User: The target is a bacterial DUF4258 domain-containing protein.

Target sequence: MKIQYSKHALAKIEERKIDKTLIERVLINAELTFYDIVNRTFVGISKVKIQEFETNLVVVYTKSEENFKIVTVYPCKNIEKEIKAKEKNRWIRI

Starting minibinder sequence: MKESIFKSAKKILVRLFRISLDNNNEELEEAFAKYYFQFRKYLQKKEYKSALSILIKVARLLLKEASEEQKEELAFLKKYIKKLRAQ

The two are predicted to dock like this:
Amino acid sequence: MKIQYSKHALAKIEERKIDKTLIERVLINAELTFYDIVNRTFVGISKVKIQEFETNLVVVYTKSEENFKIVTVYPCKNIEKEIKAKEKNRWIRI
Amino acid sequence: MKESIFKSAKKILVRLFRISLDNNNEELEEAFAKYYFQFRKYLQKKEYKSALSILIKVARLLLKEASEEQKEELAFLKKYIKKLRAQ
Repeated sequence: MKIQYSKHALAKIEERKIDKTLIERVLINAELTFYDIVNRTFVGISKVKIQEFETNLVVVYTKSEENFKIVTVYPCKNIEKEIKAKEKNRWIRI
Repeated sequence: MKESIFKSAKKILVRLFRISLDNNNEELEEAFAKYYFQFRKYLQKKEYKSALSILIKVARLLLKEASEEQKEELAFLKKYIKKLRAQ
């Protein structure tokens, strides 16, 4: 498994002090996985702990064979609201 | 019984979706997405036979662009979908 990070993703990781091992765990064993038909990207979601806070980590990535490219990452506190909004006509649940 | 059909239909959808992605064809993905939302609507209404009929339509869509390996998997999935629908 090879993982590349976009410049935008690296900036988000540093800004939010996200451990890359958390991102790798989401790629391997996401609690929820979607496909974004607008961006043509996968969206992996799992509960994680960042610093002292439990949150949901959203990992947006592309995949080709064994290669992953992380497009962006972000914590999302109200994941249910995010999913409800995106599942209407954009995210395909896998 | 209903739960089993529901879970099987979702697993079949995922296999069909993976075939769609492997073709890397934006028009095919867009067509798949339209069927996906119809399928989801039928599942939400618990109209499982209609949902399974959508999966057959998806399999036929994918056959148009399928490689030889993909054709074998699609034929198996179509047969399995028809068997589930006949229950």

Expert: All structures and changes in binding described here are computed by a model that scores predicted interfaces, and none is measured.

User: What do Y36F and R40N do to the starting binder?

Expert: The pair is computed to be unfavorable. In the binder's second helix, Tyr36 rests against target Ile92 and hydrogen-bonds to the backbone of Arg93, while binder Arg40 bonds to the backbone of target Glu87. Phenylalanine lacks the hydroxyl and asparagine has less reach, but the variant cannot be placed reliably, so the cause is uncertain. The starting design remains the parent, the design that edits build on and are compared with.

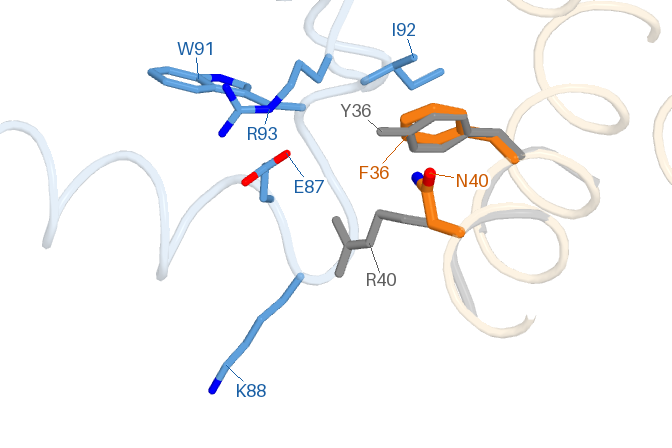
Y36F and R40N near target Glu87, Ile92 and Arg93, with the variant laid onto the parent's pose, old side chains gray, new ones orange and target residues blue. Here and below, any dashes link polar atoms that lie close in one sampled model; the text goes by what most predictions agree on, which may be fewer bonds.

User: How about F17W with E29Y?

Expert: This variant is predicted to bind more weakly. Binder Phe17, in the first helix, lies against target Tyr35 and Ile94. Binder Glu29, in the second, hydrogen-bonds to that tyrosine and forms a salt bridge with target Arg40. No dependable pose emerges, though a bulkier ring at 17 might crowd the site, and tyrosine at 29 gives up the negative charge.

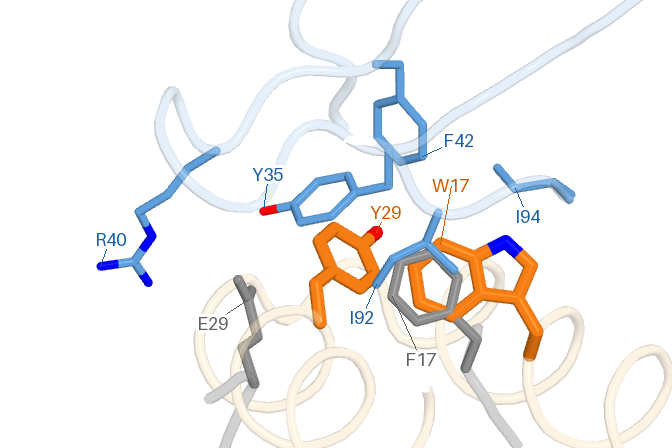
F17W and E29Y beside target Tyr35, Arg40, Phe42, Ile92 and Ile94.

User: And E29K, F32R and R40V together?

Expert: They are inferior by the score, with no settled binding position. Lysine puts a positive charge where binder Glu29 pairs with target Arg40, arginine puts another where Phe32 touches the hydrophobic target Ile92, and valine cannot make the binder's side-chain hydrogen bond to target Glu87. Any of these could contribute.

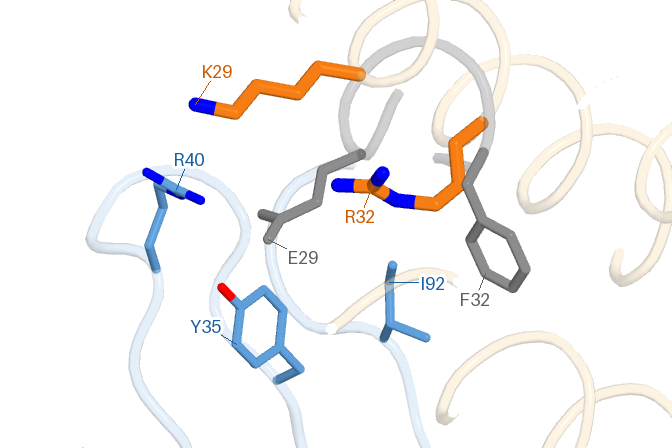
E29K and F32R near target Tyr35, Arg40 and Ile92, with the variant laid onto the parent's pose.

User: What happens with A33K and R40K?

Expert: Weaker binding is predicted. Binder Ala33, in the second helix, sits against target Ile37, where a long, charged lysine may fit poorly. Lysine at binder position 40 keeps the charge but loses the guanidinium group available for bonding to target Glu87. The variant's placement is too uncertain to tell which matters.

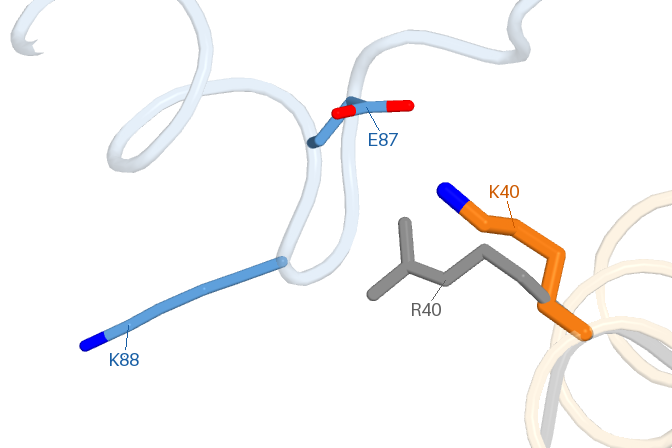
R40K near target Glu87 and Lys88, with the variant laid onto the parent's pose.

User: What about F17Y and F37Y?

Expert: These edits are computed to be unfavorable. Each adds a hydroxyl to a binder ring that contacts the target: Phe17 at Tyr35 and Ile94, and Phe37, in the second helix, at Lys88 and Asn89. Burying a hydroxyl without a partner can be costly, but there is no trustworthy pose to confirm that here.

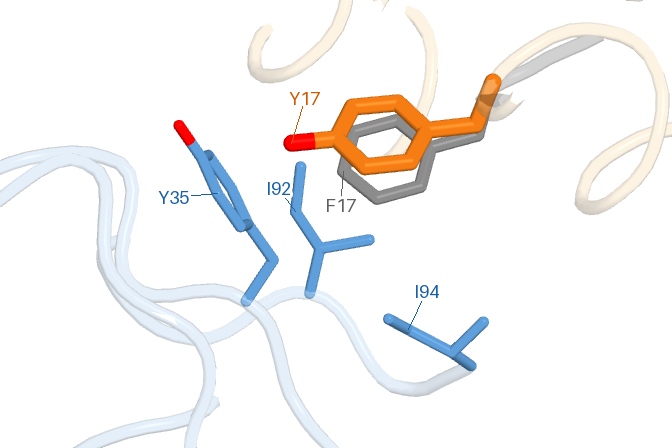
F17Y near target Tyr35, Ile92 and Ile94, with the variant laid onto the parent's pose.

User: What does E30D do alone?

Expert: It is predicted to bind more tightly. Binder Glu30, in the second helix, has no lasting contact with the target, whereas Asp30 forms a salt bridge with target Arg40. The shorter side chain probably holds the same charge in a better place. Binder Glu26 also gains a salt bridge to that arginine, while Asn24 loses its hydrogen bond to it, and binder Arg40 settles against target Glu87. This variant becomes the parent.

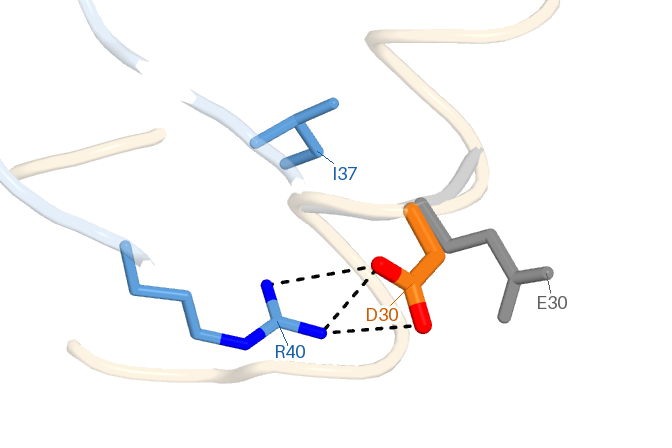
E30D beside target Ile37 and Arg40.

User: How do R18K and E29D fare?

Expert: By the score, they are far inferior. Binder Arg18, in the first helix, has no regular partner on the target, but Glu29 engages both target Tyr35 and Arg40. Aspartate may be too short to do the same. That is only an inference, since two residues change and the pose is unresolved.

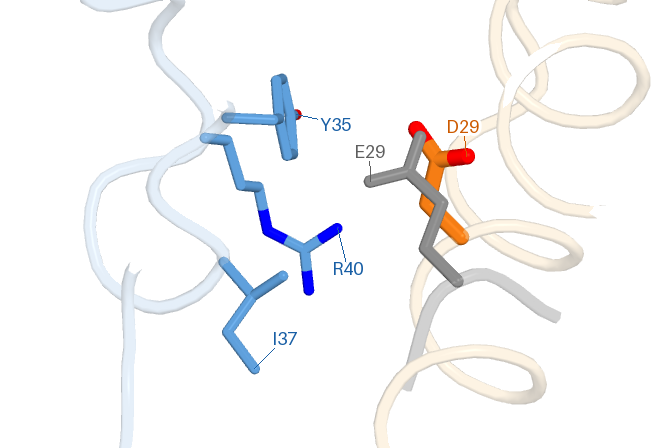
E29D beside target Tyr35, Ile37 and Arg40.

User: And F37M by itself?

Expert: It is computed to be strongly unfavorable. In the parent, binder Phe37 lies across target Lys88, Asn89, Arg90 and Ile92. Methionine is also hydrophobic, yet the variant has no reliable placement. This suggests that the broad, rigid ring supplies a fit that a flexible chain cannot.

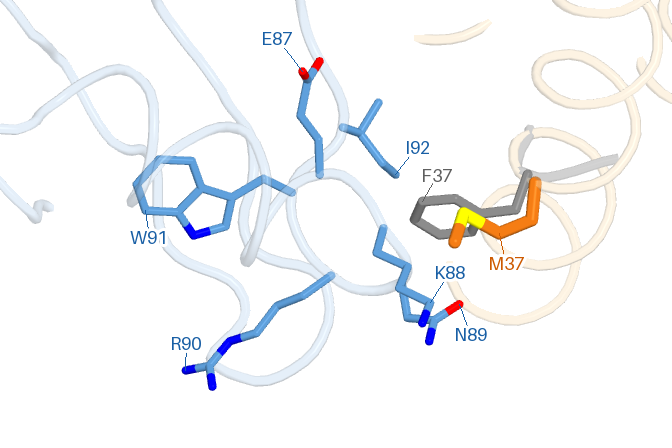
F37M near the target stretch from Glu87 to Ile92, with the variant laid onto the parent's pose.

User: What comes of V14Q with F32Q?

Expert: Much weaker binding is predicted. Binder Val14, in the first helix, touches target Ile94, and Phe32 touches target Ile92. Both become polar glutamines, plausibly poor partners for isoleucine. With no clear pose, the loss cannot be assigned to either edit.

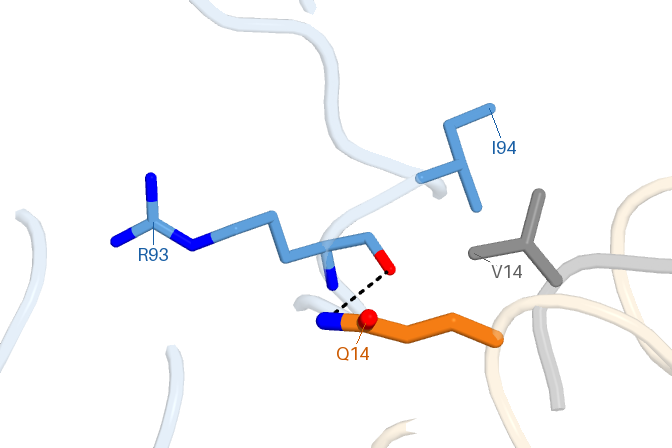
V14Q beside target Arg93 and Ile94.

User: What about E26R and F37H?

Expert: The combination is far inferior by the score, and its position on the target is uncertain. E26R, in the binder's second helix, turns a salt-bridge partner of target Arg40 into a like charge. F37H puts a smaller, more polar ring at the target patch around Asn89. F37M already shows that position to be sensitive, but either edit could hurt here.

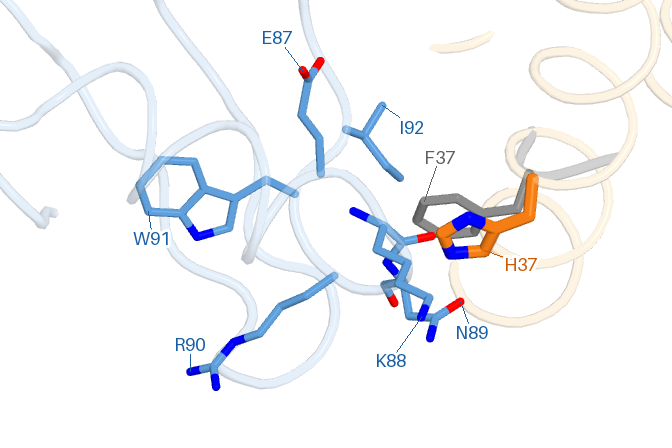
F37H near the target stretch from Glu87 to Ile92, with the variant laid onto the parent's pose.

User: How does V14S with S20M turn out?

Expert: It is computed to be favorable. Binder Ser14 gives up valine's contact with target Ile94, and position 20, also in the first helix, makes no sustained contact as serine or methionine. The contacts do not explain the gain, although methionine generally suits a helix better than serine does. Both edits pass into the parent.

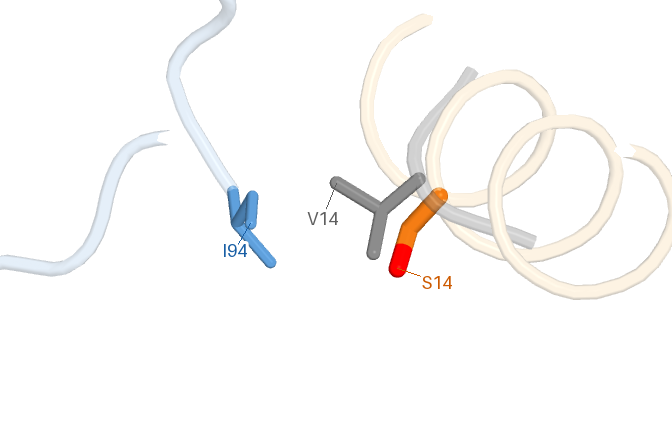
V14S beside target Ile94.

User: And K10R with R18K?

Expert: Tighter binding is predicted, and both are kept. Binder Lys10, in the first helix, has no stable contact, while Arg10 hydrogen-bonds to the backbone of target Arg93. Binder Phe17 also gains contact with target Phe42, and Phe37 with target Ile92. Position 18 stays unengaged, so arginine's new bond is the likelier contributor, though it is not isolated. Tolerance of R18K here also points toward E29D as the trouble in their earlier pairing.

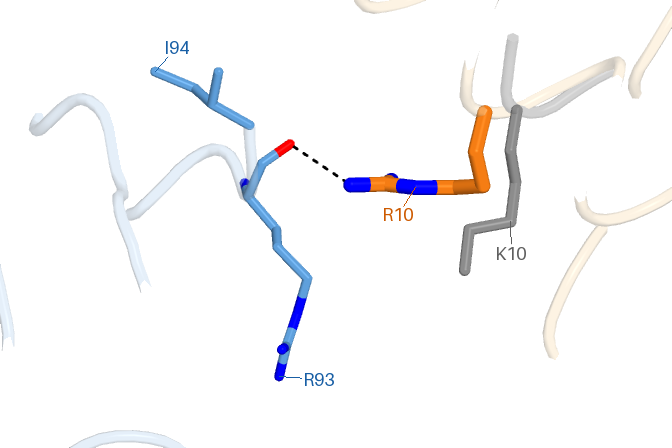
K10R beside target Arg93 and Ile94.

User: What do Q44N, E65I and E72K do?

Expert: They leave the score essentially unchanged. These positions lie in the binder's second, third and fourth helices, and none holds a contact with the target before or after, which probably explains the indifference. The parent stays as it is.

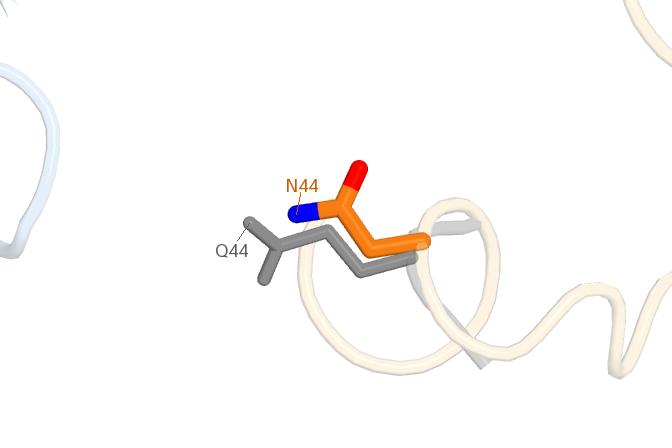
Q44N, with no target residue close enough to be drawn.

User: How about S14T, E29R and D30L?

Expert: This variant is predicted to bind far more weakly. Binder Thr14 only grazes target Ile94, as serine does. Binder Arg29 lies against target Tyr35, Ile37 and Arg40, but loses glutamate's hydrogen bond and salt bridge and brings like charges together. Leu30 loses the neighboring salt bridge. Stripping acidic partners from target Arg40 is the likely cost, and binder Phe17, Glu26 and Phe37 shed some packing too.

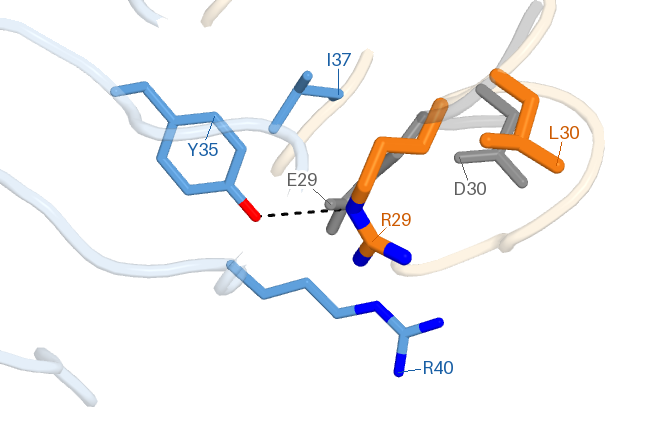
E29R and D30L beside target Tyr35, Ile37 and Arg40.

User: What is the effect of F37D and R40I?

Expert: The computed effect is strongly unfavorable. Binder Phe37 covers the target from Lys88 to Ile92, whereas Asp37 holds on to none of it. Binder Ile40 touches target Asn89 but loses arginine's hydrogen bond and salt bridge with Glu87. The binder shifts, gaining contacts through Arg10, Lys18 and Glu29 while losing others through Phe17, Leu21 and Glu26. Given F37M, the missing ring is the main suspect.

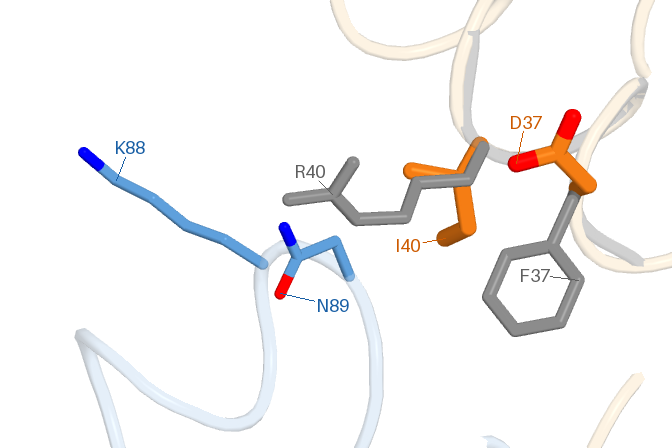
F37D and R40I near target Lys88 and Asn89, with the old binder laid onto the new pose.

User: And F17L, Y36F and R40I?

Expert: Together they are superior by the score and are carried forward. Binder Leu17 keeps target Tyr35, Ile92 and Ile94 but lets go of Phe42. Binder Phe36 loses tyrosine's bond to the target backbone and spreads over Ile37, Asn89, Arg90 and Ile92. Binder Ile40 merely brushes target Glu87 and Lys88.

The pose shifts, so that binder Arg10 takes over the salt bridge to target Glu87, Ser14 bonds to the backbone of Arg93, and Leu13 meets Ile92. Binder Glu26 leaves target Arg40, and Phe32 leaves Ile92. Y36F and R40I each appear in an earlier losing variant, so the benefit seems to depend on the combination and the new fit.

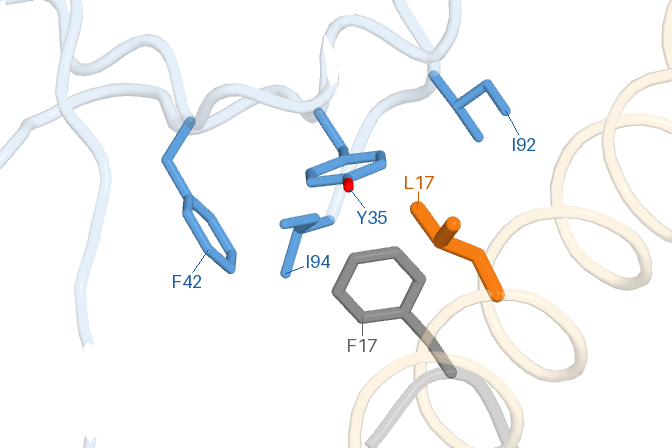
F17L beside target Tyr35, Phe42, Ile92 and Ile94.

User: What about R60K, A75E and R85M?

Expert: They are computed to be about neutral and are not kept. Binder position 60 is in the third helix, and 75 and 85 are in the fourth. Neither the old nor the new side chains engage the target consistently, so little change is expected.

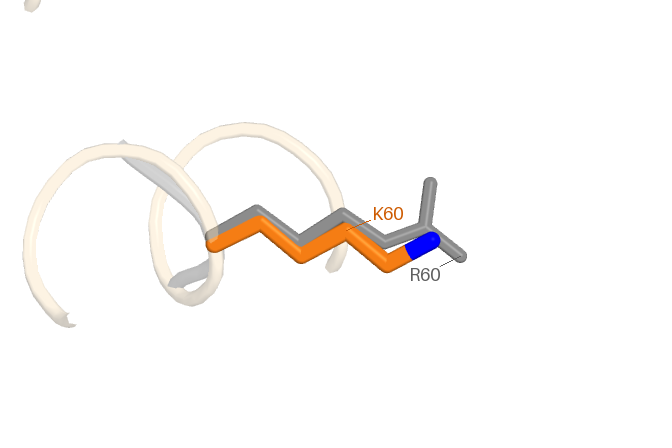
R60K, with no target residue close enough to be drawn.

User: Which design is best overall, and what does this target want?

Expert: The best carries K10R, V14S, F17L, R18K, S20M, E30D, Y36F and R40I. It is predicted to bind far more tightly than the start, with a confidently modelled interface.

Final sequence: MKESIFKSARKILSRLLKIMLDNNNEELEDAFAKYFFQFIKYLQKKEYKSALSILIKVARLLLKEASEEQKEELAFLKKYIKKLRAQ

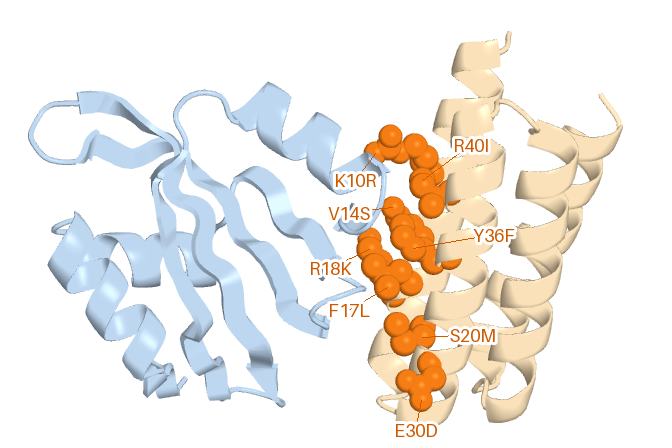
The final complex, with the target pale blue, the binder pale orange and side chains that differ from the start as orange spheres.

The predictions favor a hydrophobic face on the binder's first two helices. Binder Leu13, Leu17 and Leu21 together cover target Tyr35, Phe42, Ile92 and Ile94, with Lys18 also against Ile94. Binder Phe32, Ala33, Phe36 and Phe37 gather around target Ile37, with Phe36 extending to Asn89, Arg90 and Ile92, and Phe37 to Val38. Phenylalanine is preferred at 37, where every variant with a replacement fares worse, although only methionine is tested alone.

Around that face, the predictions favor acids beside target Arg40: glutamate at binder position 29, which also bonds to target Tyr35, and aspartate at 30. In the final pose, binder Arg10 pairs with target Glu87 and the small, polar Ser14 bonds to the backbone of Arg93, which may be why the binder can spare its own Arg40.

They argue against positive charges facing target Arg40 and, more tentatively because those edits come in groups, against larger rings at binder position 17 and polar or charged residues at 32 and 33. The edits tried away from the interface, at 44 and in the third and fourth helices, make little predicted difference.